A lone phenylalanine is the only aromatic residue in a helical site on FliJ, a flagellar export protein from an unclassified alphaproteobacterium. Leucines, an isoleucine and a number of charged and polar side chains make up most of the rest. The binder is a nanobody, numbered sequentially along its chain.

Target sequence: MSMSQSRLRQHRWELDERRRFLAGLEALAARLRRDAQRLHWEIEEETGAGRSEQKTGVVYPIFVEPLLERRKKLERSIADIEAQIIEARETVATAEQELTLHEAAWANRGKGNAAAARRLRR

Starting nanobody: EVQLVESGGGLVQPGGSLRLSCVGSGRPYPSSTVGWYRQAPGQEPEFLARIRLFRNPKYADSVKGRFTISRDLAKSTVYLQMDYLKPEDTAVYYCNAWIILDFTEAWGQGTQVTVSS

All structures and changes in binding are computed predictions, and none has been confirmed by experiment. Each round edits the best design so far and is compared with it.

Initially, the binder's Thr33 in CDR1 hydrogen-bonds to target Asp80 and Gln84. In CDR2, Arg52 rests against target Gln84 and Leu53 against Phe21. In CDR3, Trp98, Ile100 and Phe103 cover a stretch that includes target Lys73, Ser77 and Ile81.

Round 1. Were the binder to take on Ile100Leu/Phe103Asp, the predicted result would be a large loss of binding. Ile100 packs against target Asp80 and Ile81, and Phe103 against Leu32, Lys73, Leu74 and Ser77. The variant has no reliable bound model, but a carboxylate plausibly suits those leucines poorly.

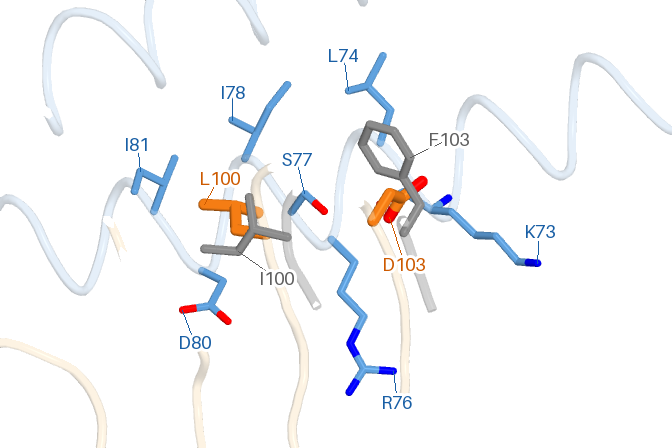
Ile100Leu/Phe103Asp near target Leu74, Ser77 and Ile81, with old side chains gray, new ones orange and target residues blue. In every panel, a dashed line is a polar contact in that particular model; the text goes by what most predictions agree on, which may be fewer bonds.

Round 2. When Ser32Asn/Leu53Trp/Trp98Ser is introduced, the modelled complex is much weaker. Binder Ser32 only grazes target Gln84, whereas Trp98 lies against Lys73 and Arg76 and hydrogen-bonds to Ser77. No dependable placement emerges. Losing that broad ring, or adding one beside target Phe21, could be responsible.

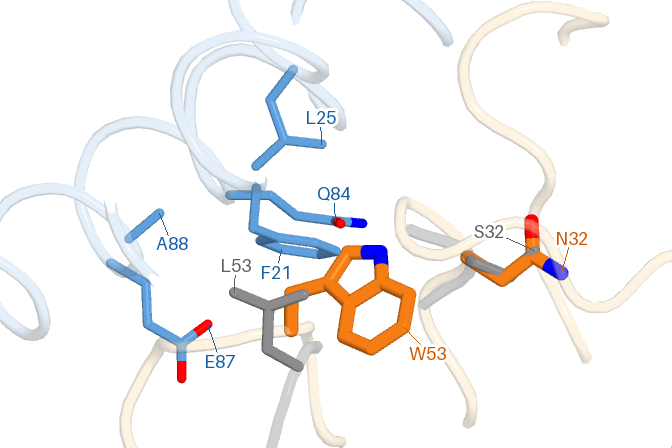
Leu53Trp and Ser32Asn near target Phe21, Leu25 and Gln84.

Round 3. The computed effect of Arg52Gly/Pro57Ala, both in CDR2, is favorable. Gly52 hardly reaches target Gln84, and position 57 has no stable contact before or after. However, the binder's Leu53 backbone gains a hydrogen bond to Gln84, and Thr33 takes over from Ile100 in packing on target Asp80. Removing arginine may let the loop settle, although the edits are not tested separately. This becomes the best design so far.

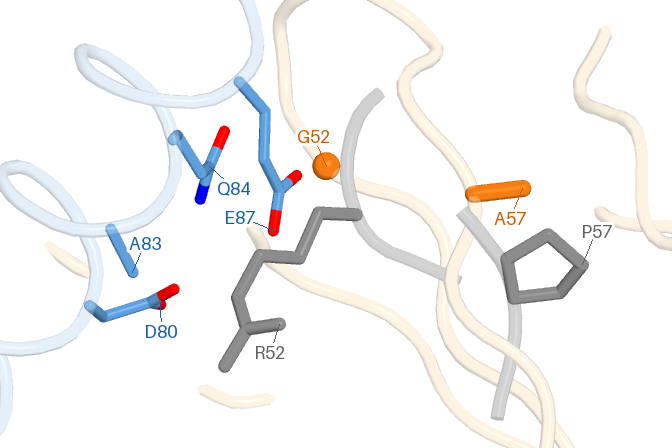
Arg52Gly/Pro57Ala with target Asp80, Gln84 and Glu87.

Round 4. With Arg50His/Leu101Val/Phe103Tyr, predicted binding would be about the same. Tyr103 keeps the phenylalanine's packing and adds a hydrogen bond to target Asp35, while Val101 still meets Leu28. Salt bridges from binder positions 50 and 105 to target Glu87 and Arg76 disappear. Gains and losses may cancel, and the edits are not kept.

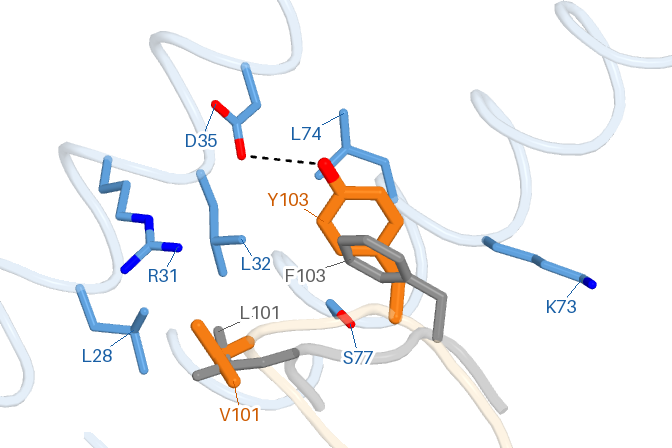
Phe103Tyr and Leu101Val near target Leu28, Asp35 and Leu74.

Round 5. When Phe54Lys/Phe103Glu is introduced, the complex is predicted to be far weaker. Phe54, in CDR2, sits against target Arg18, Phe21, Ala88 and Thr91. The variant cannot be placed with confidence, perhaps because both edits put charges on partly nonpolar surfaces.

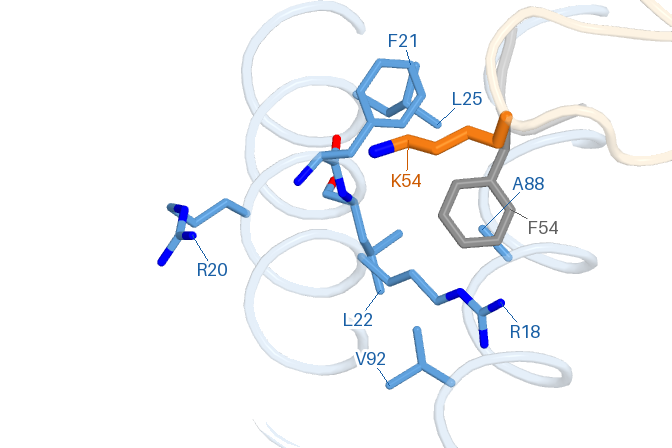
Phe54Lys near target Arg18, Phe21 and Leu25.

Round 6. The modelled effect of Phe54Trp/Glu105Leu is strongly detrimental. Leucine cannot reproduce the salt bridge from Glu105 in CDR3 to target Arg76, and tryptophan adds bulk beside Phe21. With no trustworthy bound structure, either explanation remains possible.

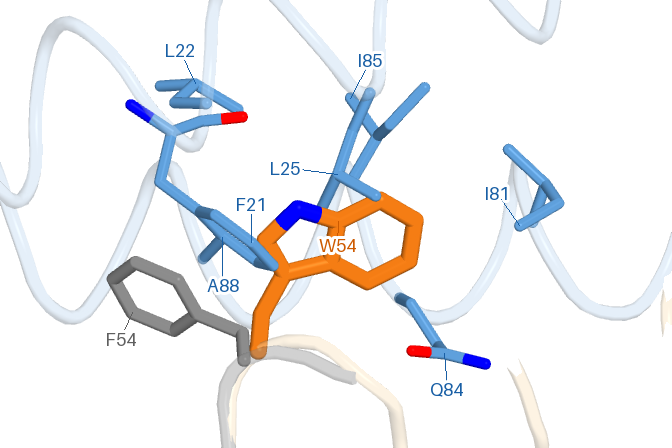
Phe54Trp near target Phe21, Leu25 and Ala88.

Round 7. Were the binder to acquire Gly52Gln/Ile100Leu, a steep loss of binding would be expected. Glutamine restores a side chain near target Gln84. Leucine moves the branch point of a residue that packs on target Ile81 and bonds to Ser77 through its backbone. Either might disturb the fit, but the variant's placement is unresolved.

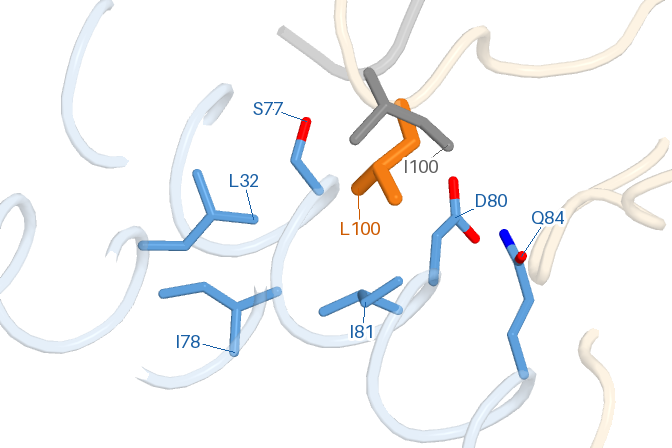
Ile100Leu near target Leu32, Ser77 and Ile81.

Round 8. When Leu53Gln/Asn56Ser/Phe103Trp is introduced, the computed complex is much weaker. Leu53 now packs on target Leu25, and Asn56 in CDR2 hydrogen-bonds to Glu87. The edits make the first polar, shorten the second and enlarge the ring beside target Leu74. No convincing bound model shows which matters.

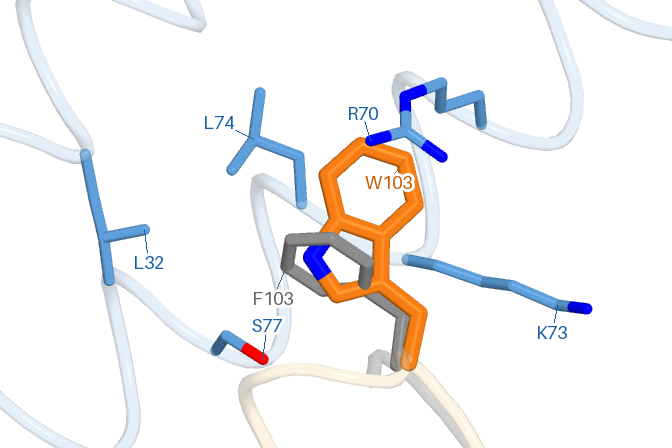
Phe103Trp near target Leu32, Lys73 and Leu74.

Round 9. The predicted effect of Thr33Ser/Phe54Lys/Phe103Glu is highly unfavorable, again with no settled binding geometry. Serine keeps a hydroxyl for target Asp80 and Gln84 but lacks threonine's methyl group. The other two edits already fare badly in round 5, so little is learned about Ser33.

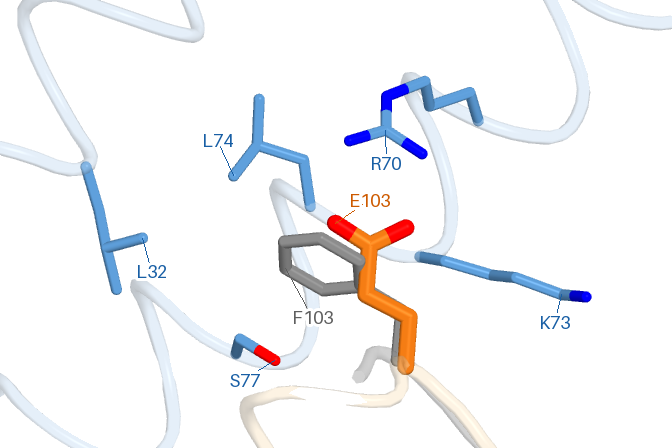
Phe103Glu near target Leu32, Lys73 and Leu74.

Round 10. Adopting Ile100Val/Phe103Pro would bring a large predicted loss of binding. Valine trims the side chain facing target Ile81. Proline removes the ring against target Leu32 and Leu74 and constrains the CDR3 backbone. It seems the more disruptive edit, though no reliable complex is available to check.

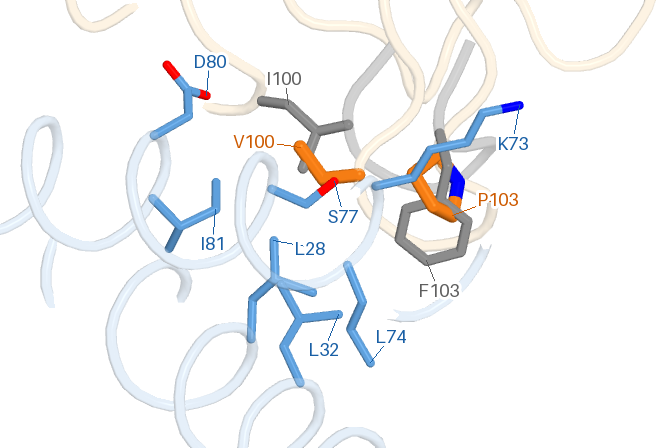
Ile100Val/Phe103Pro near target Leu32, Leu74 and Ile81.

Round 11. When Trp98Ile/Leu101Ile is introduced, the modelled complex is far weaker, and its arrangement is uncertain. Leu101 packs on target Leu28, where valine was tolerated in round 4. Suspicion therefore falls on Ile98, which has neither a flat face for target Lys73 and Arg76 nor a side-chain donor for Ser77.

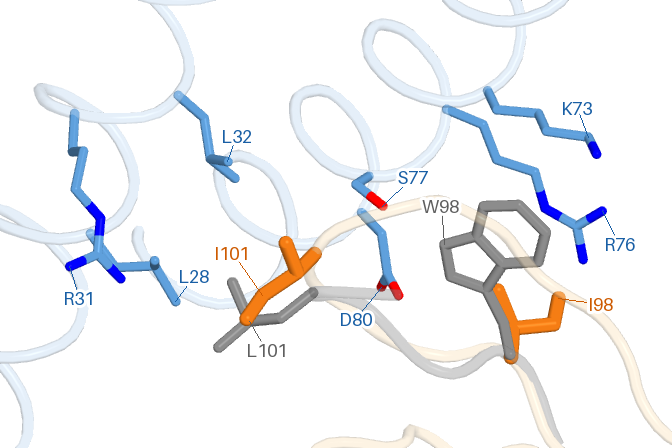
Trp98Ile/Leu101Ile near target Leu28, Lys73, Arg76 and Ser77.

Round 12. The computed effect of Leu53Tyr/Glu105Asp is detrimental. Asp105 preserves the salt bridge to target Arg76, but Tyr53 trades Leu25 and the backbone bond to Gln84 for packing on Phe21. The binder shifts, and despite new contacts elsewhere, Thr33 loses its hydrogen bonds to target Asp80 and Gln84. The larger ring may force this movement.

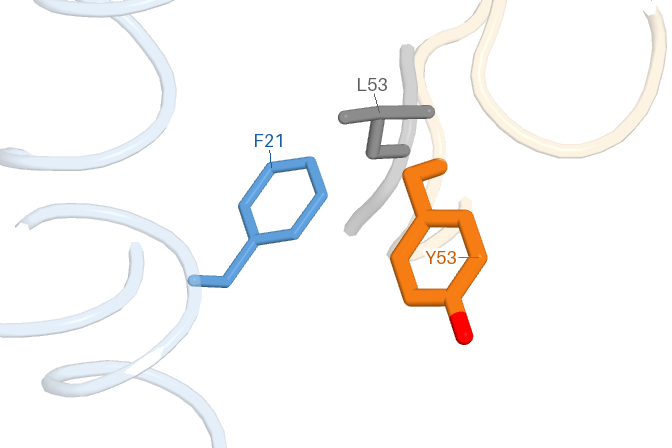
Leu53Tyr beside target Phe21.

Round 13. Were the binder to take on Tyr29Phe/Ile100Val/Asp102Glu, the predicted result would be improved binding. Val100 retains the packing on target Ile81 and the backbone bond to Ser77, and binder Leu101 gains contact with Arg31. Positions 29 and 102 make no lasting target contact, so the contacts explain the gain only partly. Valine's presence here points to proline as the likelier problem in round 10. All three edits are carried forward.

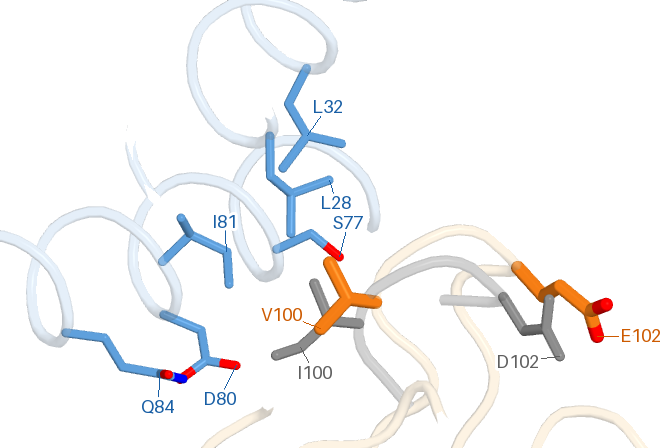
Ile100Val and Asp102Glu near target Leu28, Ser77 and Ile81.

Round 14. When Arg50Ser/Leu101Trp/Phe103Asp is introduced, the complex is expected to be much weaker. Serine cannot form a salt bridge with target Glu87, tryptophan may crowd Leu28 and Arg31, and aspartate again puts charge beside Leu74. The variant has no credible placement, and the causes cannot be separated.

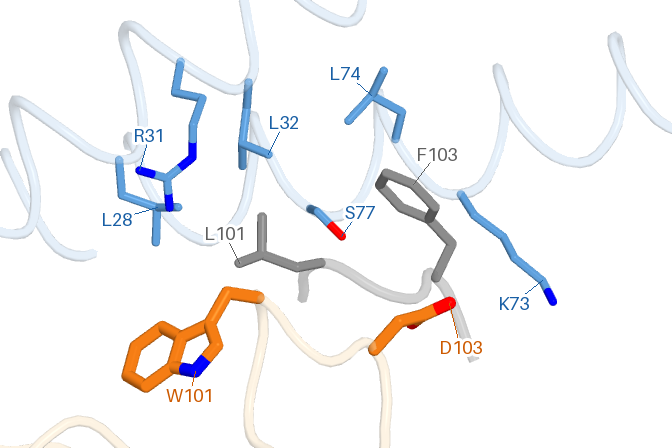
Phe103Asp and Leu101Trp near target Leu28, Arg31 and Leu74.

Round 15. The modelled effect of Thr33Asn/Phe103Asp is severely detrimental, with no clear binding mode. Asparagine alters the group that bonds to target Asp80 and Gln84. However, every variant with an acid at binder position 103 has fared badly, suggesting that nearby target Lys73 cannot compensate for lost nonpolar packing.

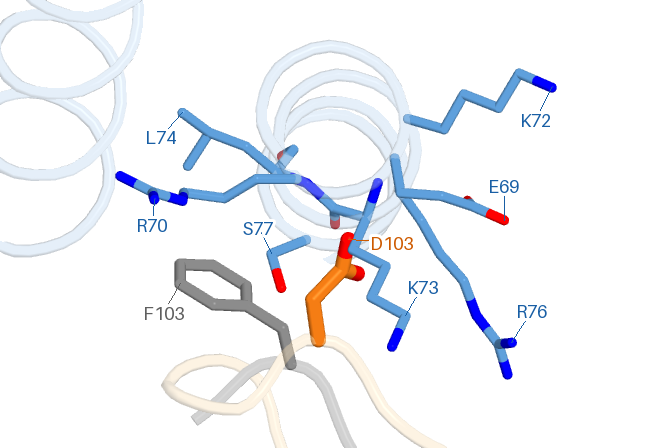
Phe103Asp near target Arg70, Lys73 and Leu74.

Round 16. With Phe54Lys/Asn56Ser/Lys58Asn, predicted binding would fall sharply. Phe54 now packs on target Phe21, Gly24 and Leu25, of which Lys54 keeps only Phe21. Ser56 lacks the hydrogen bond that Asn56 now makes to target Gln84, and position 58 still only brushes Glu87. The binder's Arg50 also loses its salt bridge to Glu87, so the cost may be spread across CDR2.

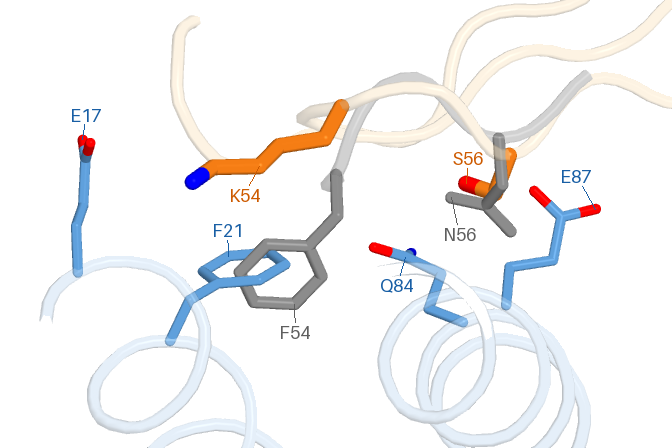
Phe54Lys and Asn56Ser near target Phe21, Gln84 and Glu87.

Round 17. When Gly52Asn/Phe54Trp is introduced, the computed complex is far weaker. Asn52 gains a hydrogen bond to target Glu87, and Trp54 keeps Phe21 while moving from Gly24 and Leu25 to Ala88 and Thr91. Binder Thr33 and Leu101 lose their packing on target Asp80 and Arg31. Added bulk in CDR2 may unseat the other loops.

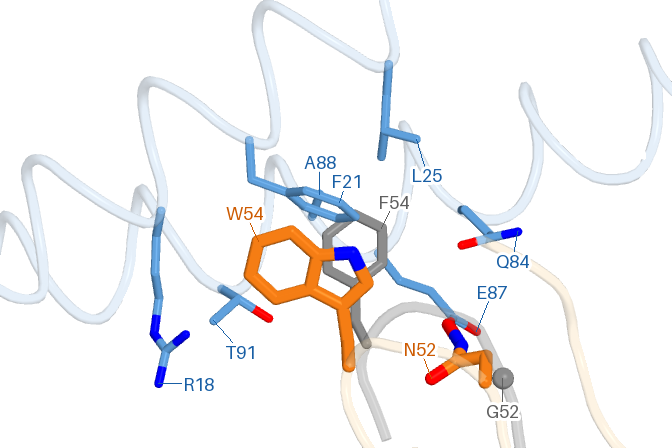
Phe54Trp/Gly52Asn near target Phe21, Glu87, Ala88 and Thr91.

Round 18. The predicted effect of Phe54Ala/Phe103Leu is favorable. Ala54 touches only target Phe21, while Leu103 keeps Lys73 and Leu74 and exchanges Ser77 for Arg70. Ala54 covers no more than Lys54 did, so contact extent alone does not explain the result. Smaller, uncharged side chains may let both loops seat better, and binder Val100 now also reaches target Leu28 and Leu32. Both edits are kept, and neither can be credited alone.

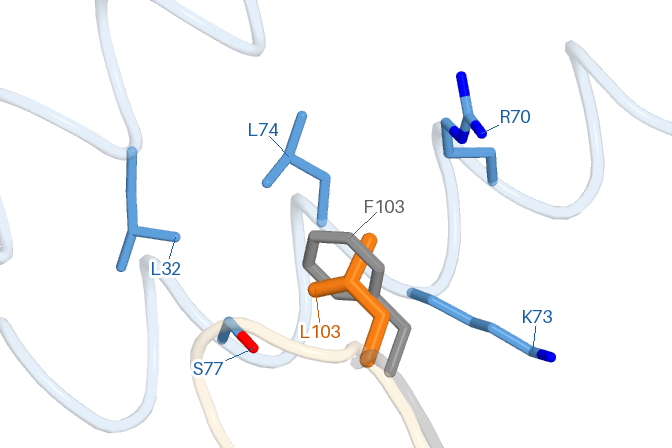
Phe103Leu near target Arg70, Lys73 and Leu74.

The round 18 design is the best overall, carrying Tyr29Phe/Arg52Gly/Phe54Ala/Pro57Ala/Ile100Val/Asp102Glu/Phe103Leu. It is predicted to bind far better than the starting nanobody, with a confidently modelled interface.

Final nanobody: EVQLVESGGGLVQPGGSLRLSCVGSGRPFPSSTVGWYRQAPGQEPEFLARIGLARNAKYADSVKGRFTISRDLAKSTVYLQMDYLKPEDTAVYYCNAWIVLELTEAWGQGTQVTVSS

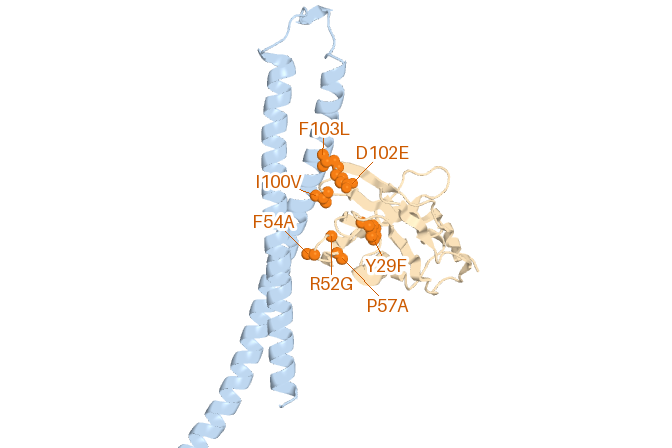
The whole final complex, with the target pale blue, the binder pale orange and side chains that differ from the start shown as orange spheres.

Against this target, the predictions favor compact nonpolar side chains on the hydrophobic surface. These are the binder's Ala54 on target Phe21, Leu53 on Leu25, Val100 on Leu28, Leu32 and Ile81, Leu101 on Leu28 and Arg31, and Leu103 on Arg70, Lys73 and Leu74. Position 103 also accommodates phenylalanine or tyrosine. The large ring worth keeping is binder Trp98, which lies on target Lys73 and Arg76 and bonds to Ser77.

The favored polar anchors are binder Thr33, bonded to target Asp80 and Gln84, and Asn56, bonded to Glu87, with glycine at 52 apparently leaving room around Gln84. Binder Arg50 and Glu105 supply opposite charges for target Glu87 and Arg76, although round 4 suggests that these bridges can be traded for other contacts.

The predictions disfavor designs with an acid, proline or tryptophan at 103, lysine or tryptophan at 54, an aromatic or glutamine at 53, leucine at 100, an amide at 52, or serine or isoleucine at 98. Every round combines edits, so these preferences are inferences, best supported where the same pattern recurs.